Mutating a minibinder against a death-on-curing family toxin

A phenylalanine stood out on one helix of the target, a bacterial death-on-curing family toxin from a type II toxin-antitoxin system. The second helix of a 90-residue minibinder lay across this ring and continued along a surface of methionines, aliphatic side chains and scattered charges. All structures and binding changes described here were computed by structure prediction, and none was measured.

Target sequence: MIGLTEAHVIMIHDDVINSNELQGLASDKSLASCIDRIDKRIDYALIGDVYHLAACYAAFIAQAHAFNDANKRTAFAAMDMILALNGIELEYDPVIAGDMIISIVTGQVDENDLAAWLRKQ

Starting binder sequence: MRYKIEVRVYEENGITKVLLIRRYDDGEIEVRNYNSKAELVKAITEEGEKLKVPVFFDINDKEVVIDVVEILKKIREIKERNRELFERLR

In silico complex, binder last:
Amino acid sequence: MIGLTEAHVIMIHDDVINSNELQGLASDKSLASCIDRIDKRIDYALIGDVYHLAACYAAFIAQAHAFNDANKRTAFAAMDMILALNGIELEYDPVIAGDMIISIVTGQVDENDLAAWLRKQ
Amino acid sequence: MRYKIEVRVYEENGITKVLLIRRYDDGEIEVRNYNSKAELVKAITEEGEKLKVPVFFDINDKEVVIDVVEILKKIREIKERNRELFERLR
């Protein structure tokens, strides 16, 4: 499985954010801690497949709120990037996928629920 | 200056160690040891701001260097395929 570094997630964020939005990392949050949580799950063999890995990136980035703006867009883009880098291309209903990302932010859906949804797409 | 990164993981005295090898285009090789994968990722992230080439880890094998241009190309493809979704997440 191929993962993303903090630097890669920042690159993704800077590409998906609009120029009129508040750029950069939030001062009271740590993207590095977010990525470390994922890396530890990989190290302890707690990631079952590529869909689970992708869902971890989406959930942890969205919930960490490490960026000033574009956290949800970054979460989705990082998730789909993980899938693409591992040879998986999915098609999403924009309404359903949007609701899934929002549900991750609110805590109504976790990374395991998201992974199960990804496998059906 | 471009370089390729290889990551090797080994155990020393019951402690997992991570070896970072940088192979530069001019043939120079730099080797560094880290006490954990997390410390390696932190160091690479900090170094990445100085260099154009972020590094992907292959969890099951030695690392493959992925060009920044390839990451940006894939991001743009993802954005094009999912325009309506990105609008909803604004």

Each mutant was made from the working design, the best binder up to that point, and compared with it.

1. N82→R replaced an asparagine on the binder's second helix that rested against the target's phenylalanine, F76. Compared with the working design, the mutant was at a predicted disadvantage. It could not be placed reliably on the target, perhaps because arginine was too long for the space beside the ring.

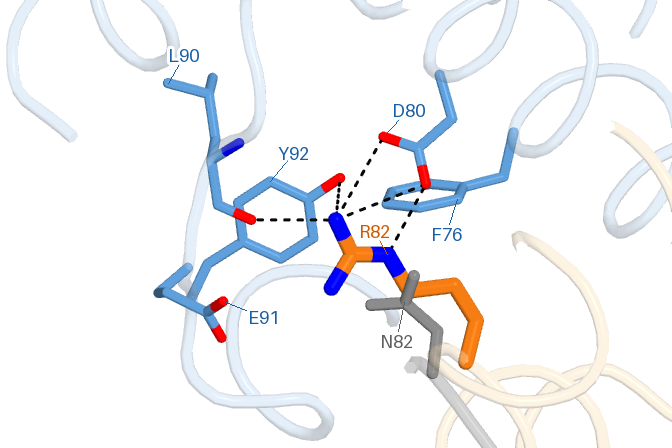
N82→R, with the old side chain gray, the new one orange, and target residues including F76, D80 and Y92 blue. In every panel, a dashed line is a polar contact in that particular model; a bond that most other predictions lack is treated as absent in the text.

2. K79→N changed a second-helix lysine that touched target V16 and made both a salt bridge and a backbone hydrogen bond to target D15. After the mutation, predicted affinity was lower. No dependable pose emerged; the short, neutral asparagine presumably lacked the reach and charge to engage D15.

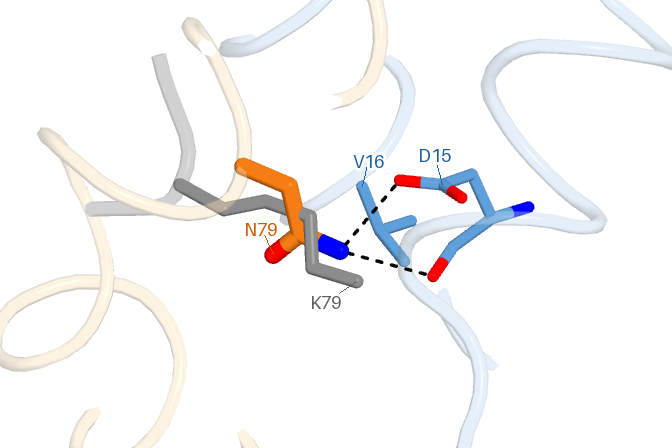
K79→N beside target D15 and V16.

3. L85→A shortened a second-helix leucine that lay against target F76, P94 and A97. According to the structural model, this decreased binding. The mutant's placement was uncertain, but a methyl group probably left this hydrophobic patch underfilled.

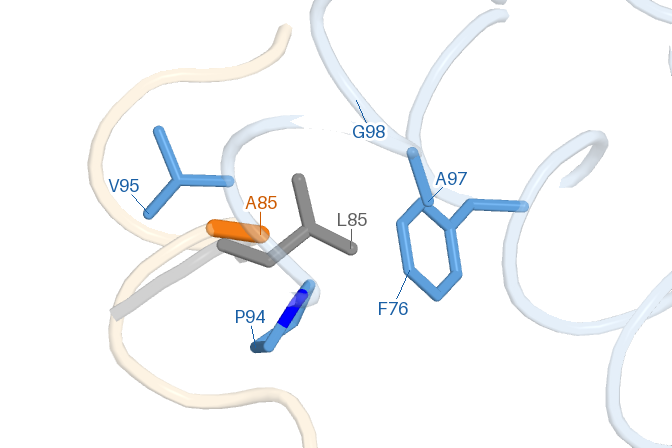
L85→A among target F76, P94 and A97.

4. L89→P altered the end of the second helix, where leucine contacted target K72, R73 and I101 and made a backbone hydrogen bond to R73. What it produced was far weaker predicted binding, with no trustworthy pose. Proline likely sacrificed the leucine's packing and may also have distorted the last helical turn.

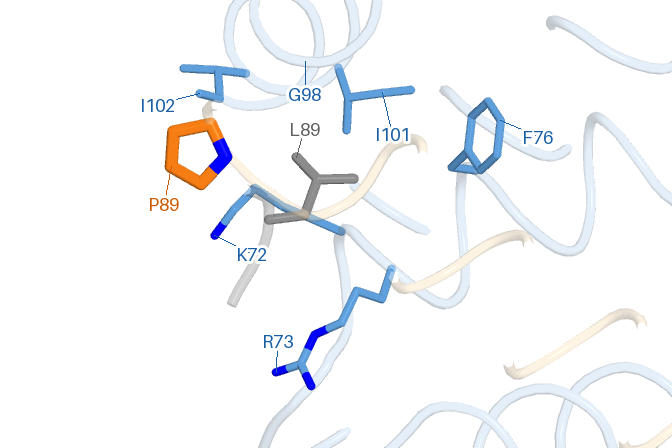
L89→P laid onto the earlier pose, near target K72, R73 and I101.

5. F57→I exchanged a ring on the binder's fourth strand that only grazed target T5. Predicted affinity was about level, and the mutation was not kept. The isoleucine found no steady partner. In a shifted pose, binder E70 met target L85 and binder I71 moved from target M11 to H8, apparently an even trade.

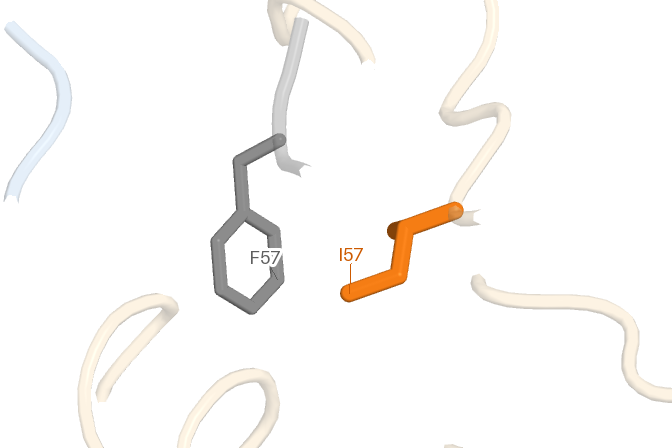
F57→I, with the old binder laid onto the new pose.

6. I78→K put a charge where a second-helix isoleucine had pressed against target D80 and M81. The mutant was predicted to hold the target more loosely than the working design did. Its pose was unresolved. Although lysine can pair with aspartate, nonpolar packing seemed to matter more here.

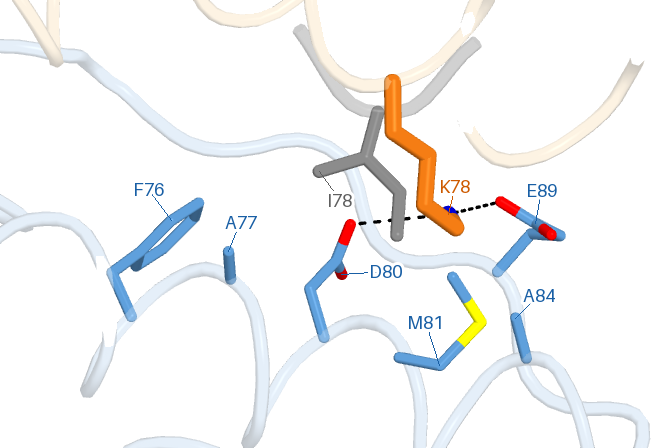
I78→K near target A77, D80 and M81.

7. R81→N removed a second-helix arginine that formed a salt bridge with target E89 and a hydrogen bond to the backbone of target L90. Against the working design, the prediction was roughly a tie, so arginine stayed. The asparagine made no lasting contact, suggesting that those polar bonds added little, as often happens where water competes for them.

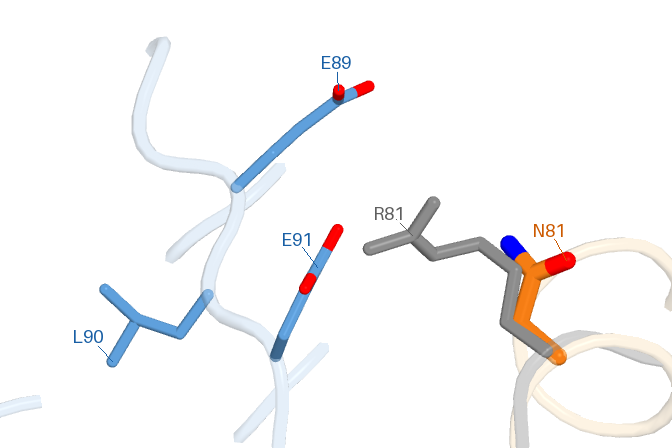
R81→N beside target E89, L90 and E91.

8. I71→F enlarged a second-helix residue that touched target M11. Afterward, predicted affinity was higher, and this mutant became the working design. The ring reached target L4, H8, M11, I12 and M81, probably filling a largely hydrophobic pocket more completely. The pose also shifted, bringing binder F57 against target I2 and binder I78 against target A77.

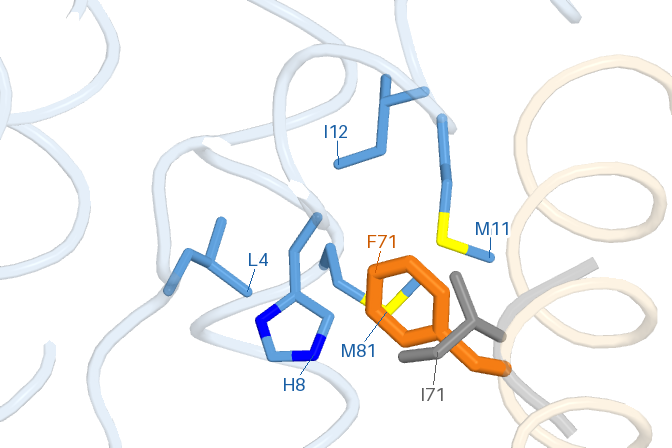
I71→F among target L4, H8, M11, I12 and M81.

9. V18→Y placed a ring on the binder's second strand, where valine had no steady contact with the target. The model indicated essentially unaffected binding, and valine was retained. Tyrosine did not engage the target either, and binder F57 parted from target I2 at no evident cost.

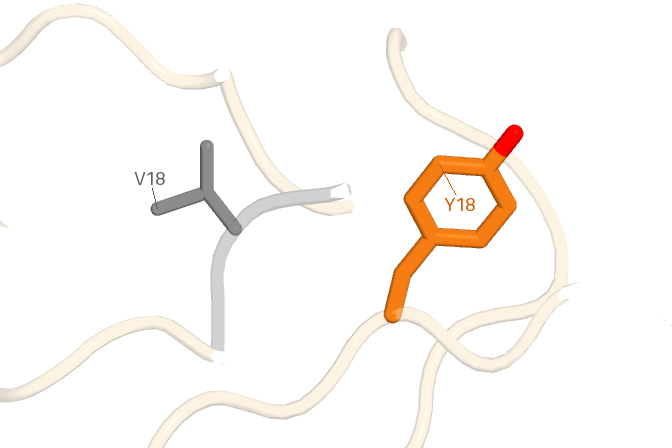
V18→Y, with the old binder laid onto the new pose.

10. L89→E substituted an acid for the binder leucine lying against target K72, R73 and I101. The result was far weaker predicted binding, and no reliable pose was found. Despite the positive charges nearby, this site probably favored a hydrophobic partner for I101 and for the hydrocarbon stems of K72 and R73, which would also fit the proline result.

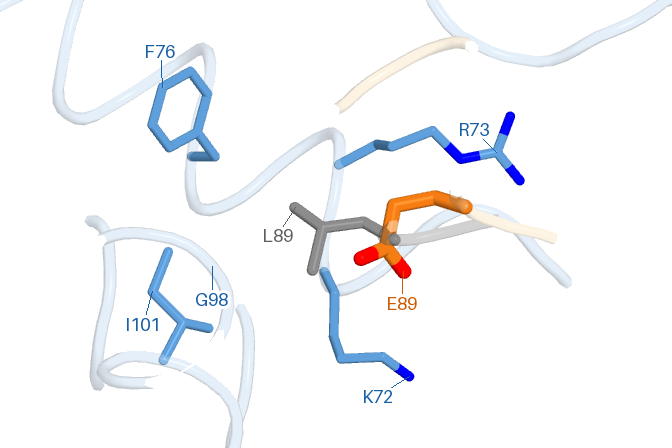
L89→E near target K72, R73, F76 and I101.

11. N60→D added a charge in a binder loop, at a position with no regular target partner. The mutant came out near parity in predicted affinity and was set aside. Aspartate likewise found no partner, and the loss of a salt bridge between binder R81 and target D80 seemed unimportant.

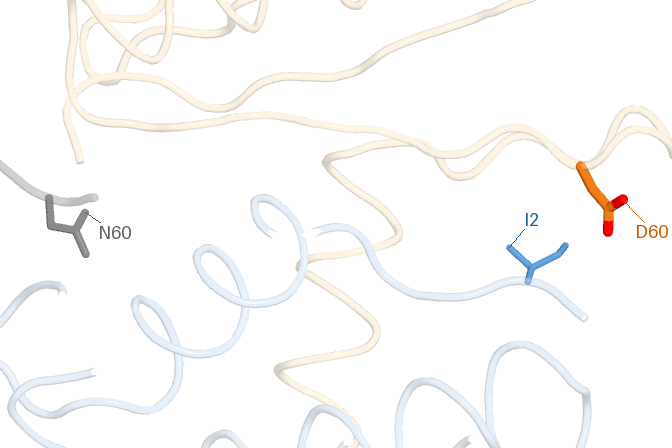
N60→D near target I2, with the old binder laid onto the new pose.

12. N82→I made the binder residue resting on target F76 hydrophobic. The binder was then expected to grip far more loosely than the working design, and it could not be positioned with confidence. Taken with the arginine mutant, this suggested a snug site that suited a small polar amide better than a long or β-branched side chain.

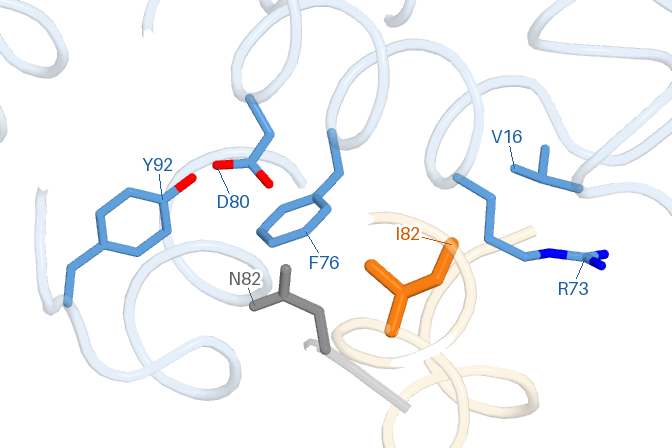
N82→I among target R73, F76, D80 and Y92.

13. I44→A trimmed a residue of the binder's first helix that had no steady target contact. Set against the working design, the mutant had a large predicted advantage and replaced it. Alanine did not engage the target itself, but the pose shifted: binder K37 formed a salt bridge with target E6, while binder A38 and V41 met target L25 and I10, respectively. Removing bulk may have let the first helix settle against the target.

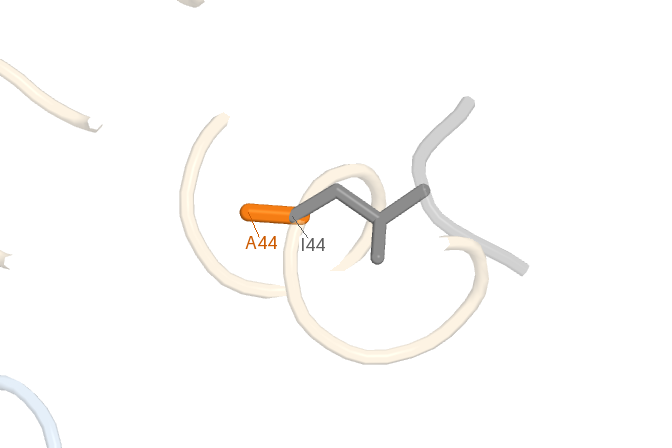
I44→A, with the old binder laid onto the new pose.

14. D61→G removed a binder loop side chain that lacked any consistent target contact. After this mutation, computed affinity was higher, and it was carried forward. Glycine made no steady contact either, but binder I59 reached target E6 and binder R81 regained its hydrogen bond to the backbone of target L90. Greater loop freedom or the removal of a negative charge may have helped; the contacts alone did not settle the cause.

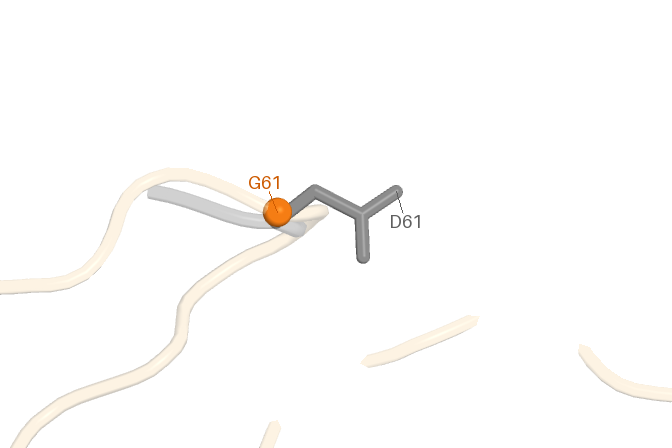
D61→G in close-up.

15. F71→Y added a hydroxyl to the binder ring seated among target L4, H8, M11, I12 and M81. In the model, this decreased binding sharply. Tyrosine lost L4 while keeping the other neighbors, and binder K37 and I59 separated from target D28 and E6, respectively. The pocket apparently welcomed aromatic bulk but penalized burial of a polar group.

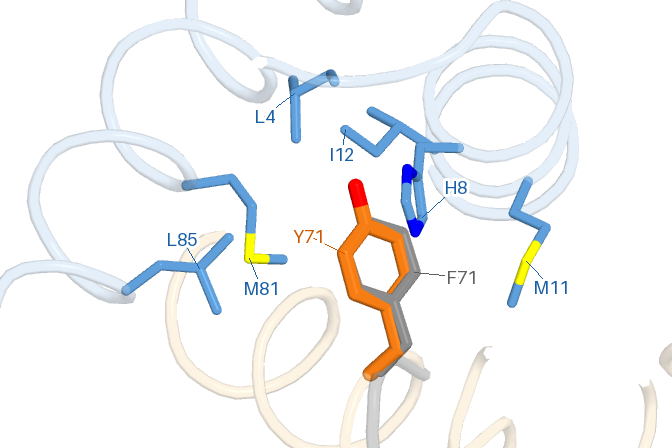
F71→Y among target L4, H8, M11, I12 and M81.

16. E84→K reversed the charge of a second-helix residue leaning on target P94. What followed was practically unaltered predicted binding, so glutamate remained. Lysine touched the same proline, and binder I75 picked up target M11. The proline contact probably relied on the methylene groups that both side chains offer.

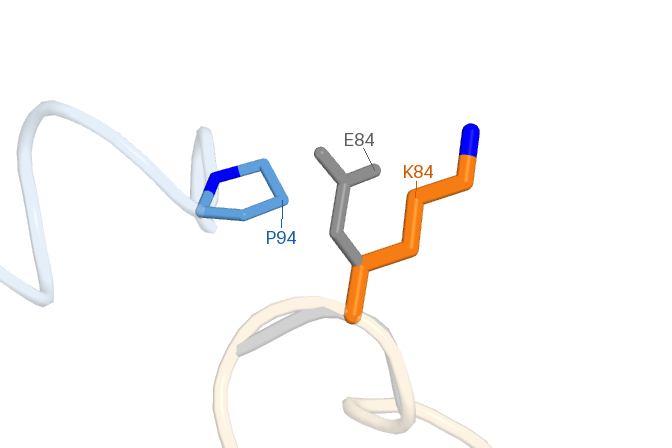
E84→K beside target P94.

17. R88→L replaced a second-helix arginine lying over target P94 and V95. Predicted affinity showed neither a clear gain nor a clear loss, and the working design stood. Leucine kept both contacts, suggesting that the charge was dispensable. Binder I75 gained target M11, while binder I59 and R90 ceased to pack against target E6 and R73, respectively.

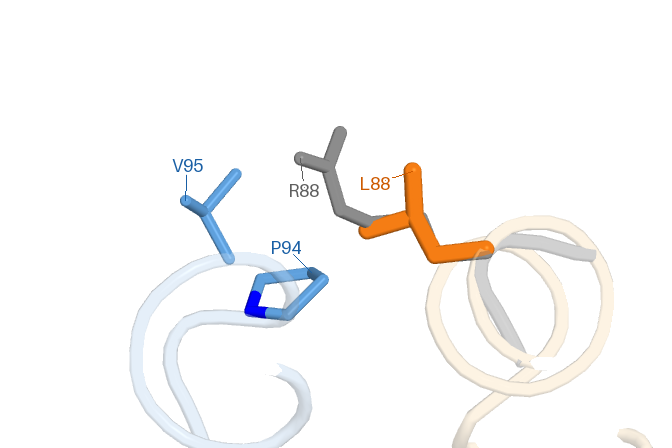
R88→L beside target P94 and V95.

The best design carried I44→A, D61→G and I71→F. Its interface was modelled with confidence, and it was predicted to bind far better than the starting design.

Final binder sequence: MRYKIEVRVYEENGITKVLLIRRYDDGEIEVRNYNSKAELVKAATEEGEKLKVPVFFDINGKEVVIDVVEFLKKIREIKERNRELFERLR

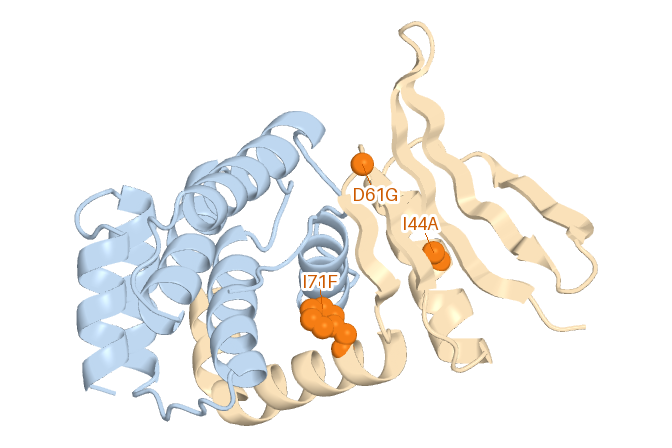
The whole final complex, with the target pale blue, the binder pale orange, and side chains that differ from the start as orange spheres.

The predictions favored a binder whose second helix carried the interface through closely fitted side chains. They preferred phenylalanine at binder position 71, in the pocket around target L4, I12 and M81, and substantial aliphatic residues at binder positions 78, 85 and 89. Among polar residues, they favored the compact N82 against target F76 and the long, positive K79 against target D15. Binder positions 81, 84 and 88 tolerated the substitutions tried. Small residues at binder positions 44 and 61 appeared to help indirectly, by letting the first helix and fourth strand reach the surface around target E6. The changes to avoid were charge at binder positions 78 or 89, proline at 89, a hydroxyl on the ring at 71, shorter side chains at 79 or 85, and long or β-branched ones at 82.